# Side-chain changes in a nanobody against a Saprospiraceae TonB family protein

The target is a TonB family protein from Saprospiraceae.

Target sequence: MKQIFALFFLISSLGLSQVHAQEGEEPRFPGCEDALDYDCADMKMLQFLFSNLKHPQAAKDANVQGTVVASFTVKADGSISAPSVKEGLGHGCDEEVIRLINLMPKWIPGTDPEGNPIDMEWEIDVKFKN

Starting nanobody, numbered sequentially rather than by an antibody scheme: QVQLVETGGGLVQPGGSLRLSCTASGFTFRRHFMNWVRQAPGKGLEWLSSISANGRTTLYADSVKGRFTISRDNAKNTLYLQMNSLQPDDTAVYFCAKDRRTRGHLIMDYWGQGTQVTVSS

The two are predicted to dock like this:
Amino acid sequence: MKQIFALFFLISSLGLSQVHAQEGEEPRFPGCEDALDYDCADMKMLQFLFSNLKHPQAAKDANVQGTVVASFTVKADGSISAPSVKEGLGHGCDEEVIRLINLMPKWIPGTDPEGNPIDMEWEIDVKFKN
Amino acid sequence: QVQLVETGGGLVQPGGSLRLSCTASGFTFRRHFMNWVRQAPGKGLEWLSSISANGRTTLYADSVKGRFTISRDNAKNTLYLQMNSLQPDDTAVYFCAKDRRTRGHLIMDYWGQGTQVTVSS
């Protein structure tokens, strides 16, 4: 998707906002005044993750550090489903990331180019540091 | 190679101010979100603030909102944290961290060594 668009389009003189209108939107974590401010949405997601992360005692005791990579679906209605760990650390870290994903509020869903909401798979990384 | 070097920590009395700096090299600084995170003794990591690549969007943890200000100077590859009204609970090692540039993977991939801030009478 991203590369395909290399984003241009020789297209019209209308500028970047018209390029965005020709592509669907990505899913966005809620809470920003401008729902198309992807930077703000990503920052709200980081704030949520850090505010709710509980570092497992088993990981601390074993001196385990690193990054868990997990995926989930942002559904067309904004609900979150199908959380799955892609790269884990064990020692309770994987379960903690699943818990965080299940704790998320509804997102603003992604859309097709016509603006219709669609399901989209999304991926996050969560770092555990002692 | 990516390097982030925090400076500006030290001992300060309650109510005082400090300005932290983070000098970046080894990546295109102006294209990345930057973050401040701290770790108090015996505690987990606490996210404090993020700033967008162009500096236009900022976000703060409730614990520091109104007292701390994040800023950046893309010409100098430097990130700043102005900390005012410091209290003993602000005692921690403060880290700057770069994020990945790609959406969905906005997790801090490189961290500095940290700078100690101690607020004590």

Every structure and outcome described here is a computed prediction, and none is a laboratory measurement.

## Step 1: S52Y

Per the model, S52Y probably lowers affinity for the target. In the starting design, which is the first incumbent, S52 of CDR2 rests against the target's helical residue D39. The tyrosine variant cannot be placed reliably on the target, so its contacts are unknown. A reasonable inference is that a phenol ring is too large for a site where the binder comes so close to the helix. Serine is retained.

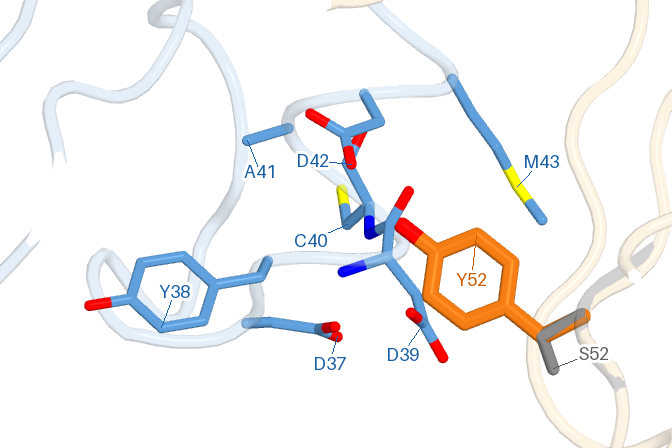
S52Y laid onto the earlier design's pose near target residues D37 to M43, with the old side chain gray, the new one orange and the target's residues blue. Here and below, any dashes link polar atoms that lie close in one sampled model; only those that persist from model to model count as bonds in the text.

## Step 2: S50L

Judged against the incumbent, S50L confers greatly diminished predicted binding. The binder's S50, also in CDR2, lies against target M43. Leucine is ordinarily a good partner for methionine, but no dependable complex emerges with it. Binder residues F33, T57 and L59 already gather around M43, which may leave little room for a longer side chain. The mutation is dropped.

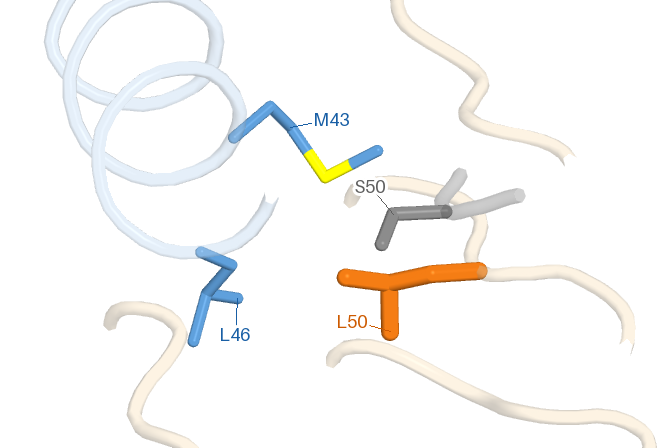
S50L shown with target residues M43 and L46.

## Step 3: S52H

When S52H is put into the binder, computed affinity falls. The serine contact with target D39 gives way to an uncertain binding geometry. Histidine can donate a hydrogen bond to a carboxylate, as tyrosine can, yet neither ring helps. This suggests that size matters more here than the presence of a donor, and the incumbent stands.

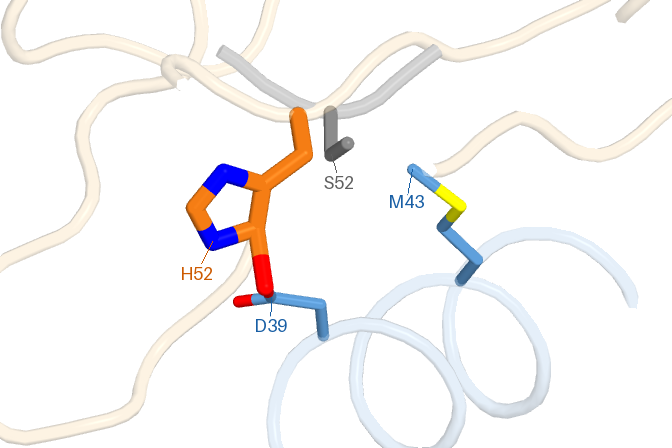
S52H beside target residues D39 and M43.

## Step 4: F33E

With F33E in place, predicted binding falls. In CDR1, the ring of F33 covers target D39, D42 and M43, whereas the glutamate variant has no well-defined position on the target. The mutation removes a broad nonpolar surface and would bring a negative charge toward the aspartates. Either could account for the loss, and phenylalanine stays.

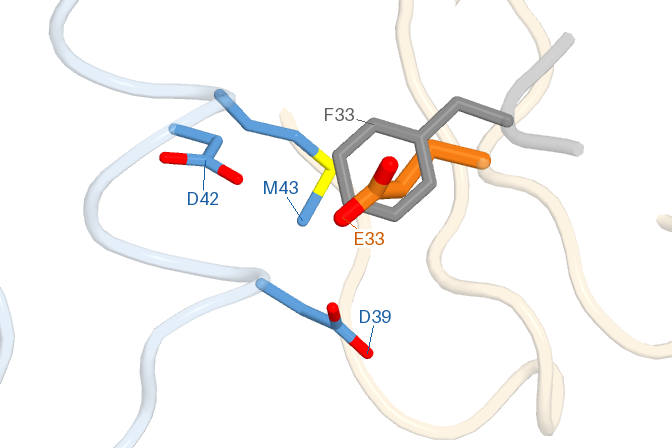
F33E with target residues D39, D42 and M43.

## Step 5: L59W

The L59W variant has decreased modelled affinity relative to the incumbent. L59 of CDR2 leans on target M43 and K44, whose long side chains offer nonpolar surface to an aliphatic partner. With tryptophan, the complex is too uncertain to read. Its rigid indole may fit this surface less well than leucine does, despite being hydrophobic. Leucine is kept.

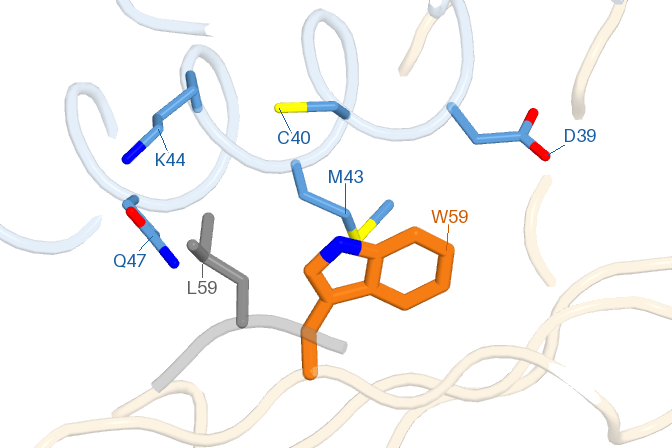
L59W near target residues C40, M43, K44 and Q47.

## Step 6: R103Y

In mutant R103Y, target binding is predicted to be diminished. R103 of CDR3 forms salt bridges with target E26 and D42, hydrogen-bonds to the backbone of P27, and lies against Y38 and W122. The variant yields no trustworthy arrangement. Tyrosine could in principle suit the aromatic neighbours, but it cannot supply the positive charge that this acidic patch appears to prefer. Arginine remains.

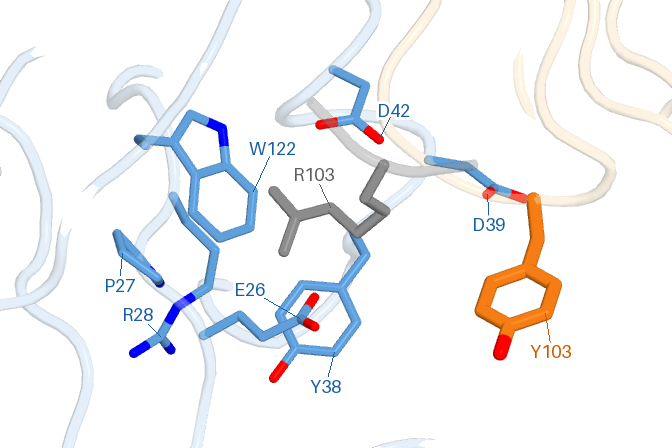
R103Y laid onto the earlier design's pose, among target residues including E26, P27, Y38, D42 and W122.

## Step 7: S50D

According to the model, S50D probably weakens binding. The original serine touches target M43, but where the aspartate would sit is unresolved. Aspartate is somewhat larger, and a carboxylate enclosed beside methionine would shed water without gaining a countercharge. Both are plausible costs, and the mutation is set aside.

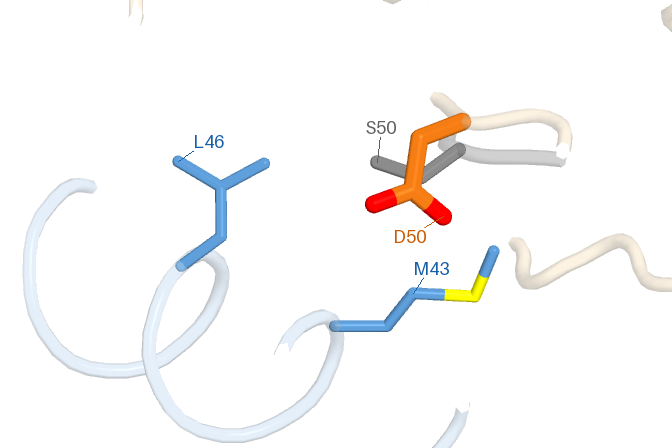
S50D beside target residues M43 and L46.

## Step 8: S52I

Compared with the incumbent, S52I confers reduced predicted binding. The variant does not settle into a reliable complex, so no new contact can be compared with that between serine and target D39. An aliphatic side chain now joins tyrosine and histidine in faring worse, which points to bulk as the shared difficulty. Serine again stays.

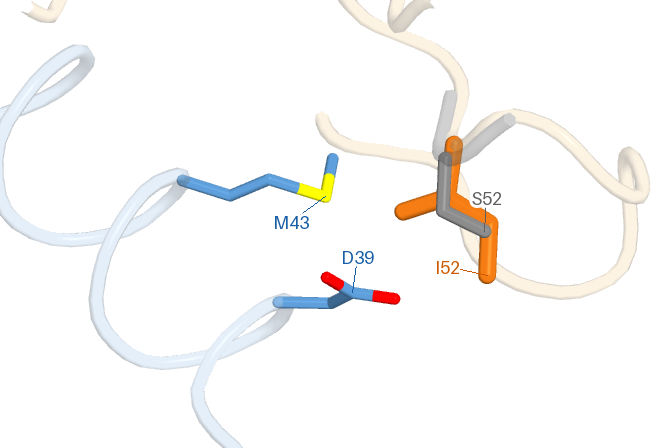
S52I with target residues D39 and M43.

## Step 9: S50Y

Putting S50Y into the binder lowers its expected affinity. The model cannot say with confidence what replaces the serine contact with target M43. Leucine, aspartate and tyrosine differ widely in chemistry, but all are larger than serine, so limited space is the simplest inference. The starting design is still the incumbent.

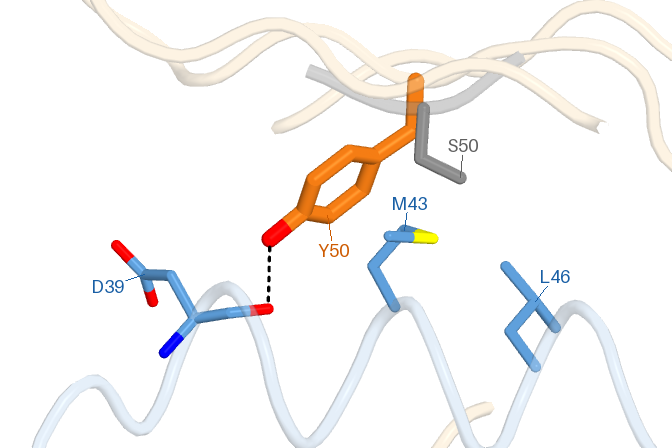
S50Y near target residues D39, M43 and L46.

## Step 10: I107L

With I107L in place, predicted binding rises sharply. Isoleucine at this CDR3 position lies against target D125 and V126, while leucine keeps only the contact with D125, a strand residue. Elsewhere, binder R101 gains a salt bridge with target D42. Binder V37 loses its contact with target F50, and binder R103 gives up both its hydrogen bond to the target's P27 backbone and its contact with Y38.

The local contacts do not explain so large a gain. The altered side-chain shape may let CDR3 settle differently and bring R101 to the acidic helix. I107L is carried forward.

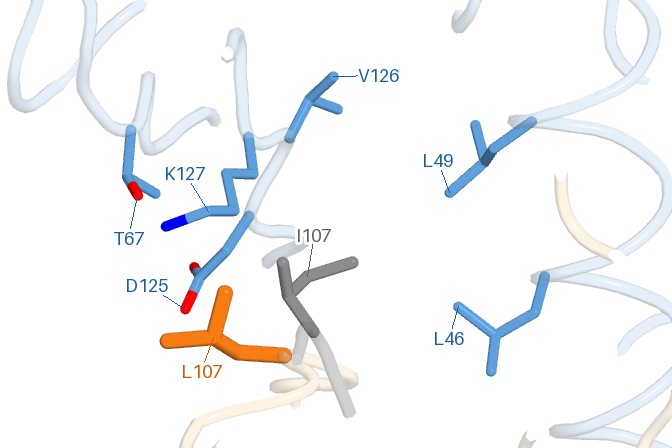
I107L among target residues L46, L49, T67, D125, V126 and K127.

## Step 11: L107A

The L107A variant shows greatly decreased computed affinity relative to the new incumbent. Where leucine rests on target D125, alanine only grazes it. Binder F33 also parts from target L46, and hydrogen bonds are lost from the binder's A53 backbone to target D39 and from binder T57 to target D37.

Binder V37, L59 and L106 pick up contacts with target F50, Q47 and L46, respectively, but these do not compensate. Position 107 seems to need more nonpolar volume than a methyl group to seat the binder well. The leucine design remains the incumbent.

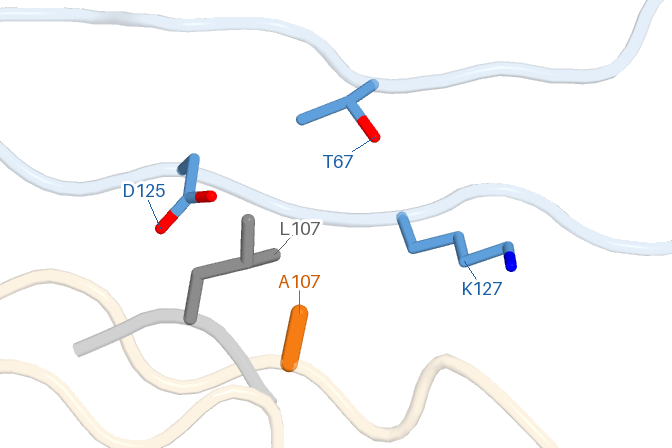
L107A with target residues T67, D125 and K127.

## Step 12: D99T

In mutant D99T, predicted target binding is enhanced. D99 of CDR3 has no persistent contact with the target, and threonine merely brushes target L46. Further along the loop, the backbone of binder G104 gains a hydrogen bond to target E26, and binder L106 comes to rest on target L46.

The benefit is therefore likely to be indirect. Removing a carboxylate near a leucine, on a target face rich in acids, may let the loop draw closer. D99T joins L107 in the incumbent.

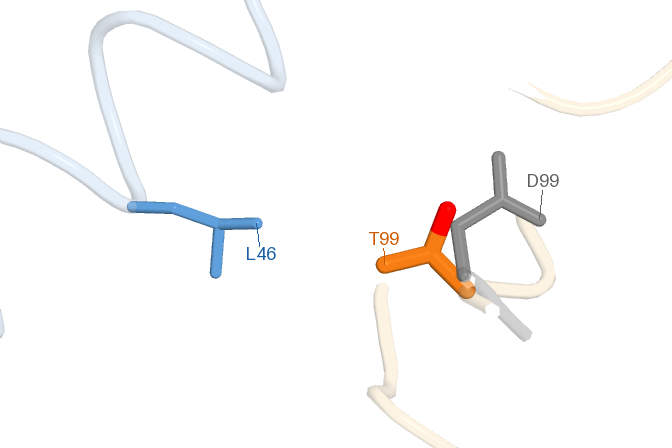
D99T beside target residue L46.

## Step 13: L107V

Per the model, L107V probably boosts affinity for the target. Valine lies against target D125 just as leucine does, and the contacts offer no explanation for the gain. Branching at the β-carbon cannot be the rule, since valine shares it with the less favored isoleucine. Valine may simply fill the space better than alanine while fitting more easily than the larger residues. The incumbent now carries T99 and V107.

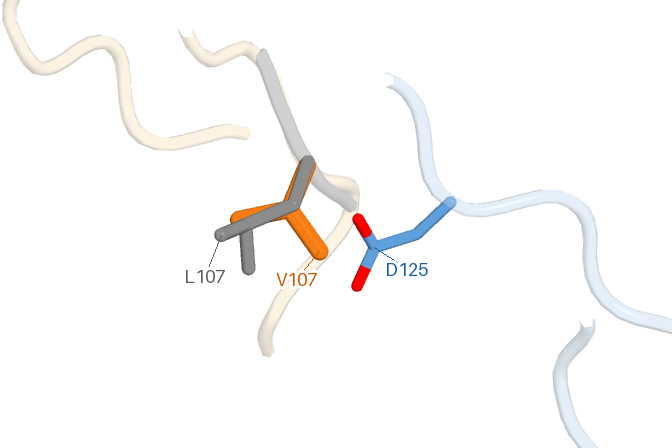
L107V beside target residue D125.

## Step 14: G104Y

Judged against the incumbent, G104Y confers diminished modelled binding. G104 of CDR3 uses its backbone to hydrogen-bond with target E26 and with the backbone of target E123. Tyrosine keeps the E123 bond and reaches target M120, while binder H105 gains contact with target D125, but the E26 bond disappears. Glycine probably permits a close approach or a loop shape worth more than the added packing, and it is retained.

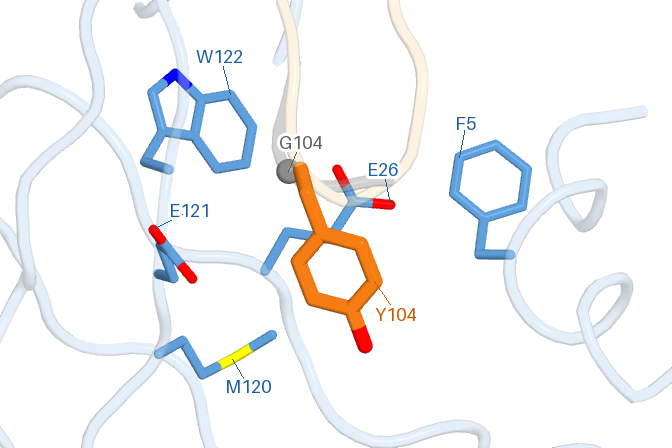
G104Y near target residues E26, M120, E121 and W122.

## Step 15: S52I

When S52I is put into the binder bearing T99 and V107, predicted affinity falls. This time the contacts can be read. Isoleucine keeps serine's contact with target D39 and extends to M43, and binder L59 gains contact with target Q47. However, hydrogen bonds are lost from the binder's A53 backbone to target D39 and from binder Q39 to target K129.

The larger side chain may hold CDR2 away from the helix, an inference consistent with the earlier mutations at this position. The incumbent is unchanged.

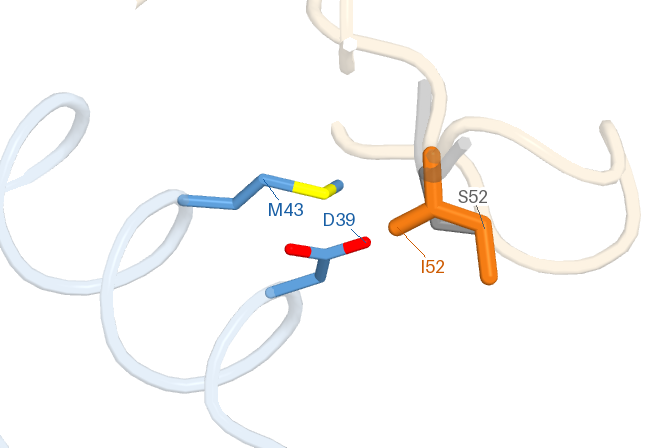
S52I in the design bearing T99 and V107, with target residues D39 and M43.

## The design with D99T and I107V

The best design of the series differs from the start by D99T and I107V. It is predicted to bind far better, and its interface is modelled with confidence.

Final sequence: QVQLVETGGGLVQPGGSLRLSCTASGFTFRRHFMNWVRQAPGKGLEWLSSISANGRTTLYADSVKGRFTISRDNAKNTLYLQMNSLQPDDTAVYFCAKTRRTRGHLVMDYWGQGTQVTVSS

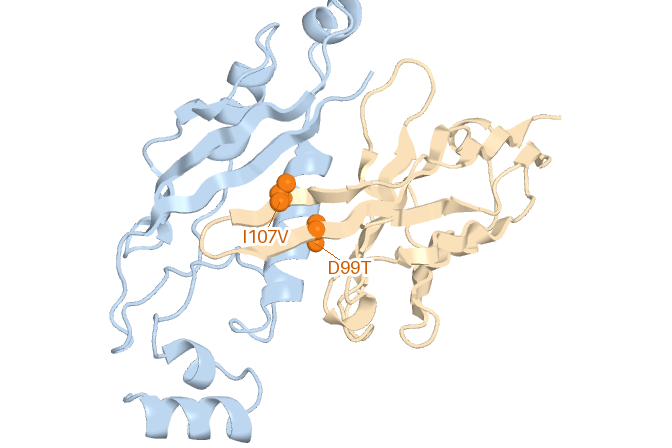
The whole final complex, with the target pale blue, the binder pale orange and the side chains changed by D99T and I107V as orange spheres.

## What this target wants from a binder

Along the target's helical surface, the predictions favor nonpolar side chains interspersed with small ones. Binder F33 covers target D39, D42, M43 and L46, and binder L59 meets target M43 and K44. Glutamate at 33 and tryptophan at 59 both fare worse. Serine is preferred to every larger residue tried at binder positions 50 and 52, and at 52 it appears to protect the neighbouring A53 backbone bond to target D39. Binder W47, L106 and M108 extend the nonpolar cover toward target L46 and F50, while framework residues Q39, L45 and W111 engage the target around K127 and K129, although no step tests these positions.

At the target's acidic patch and strand, the predictions favor a positively charged CDR3 that can approach closely. In the final complex, binder R101 pairs with target E26 and D42, and binder R103 pairs with target E23. Glycine at binder position 104 makes backbone bonds to target E26 and E123, and neutral threonine is preferred to aspartate at 99. Binder position 107, against target D125, does best with a compact aliphatic group: valine leads, leucine follows, and isoleucine and alanine trail far behind.

The predictions disfavor added bulk at binder positions 50, 52, 59 and 104, acidic residues at 33, 50 and 99, and the exchange of R103 for tyrosine. They also caution against judging a mutation by its new contacts alone: at both 52 and 104, extra packing comes with a lost backbone hydrogen bond and weaker predicted binding.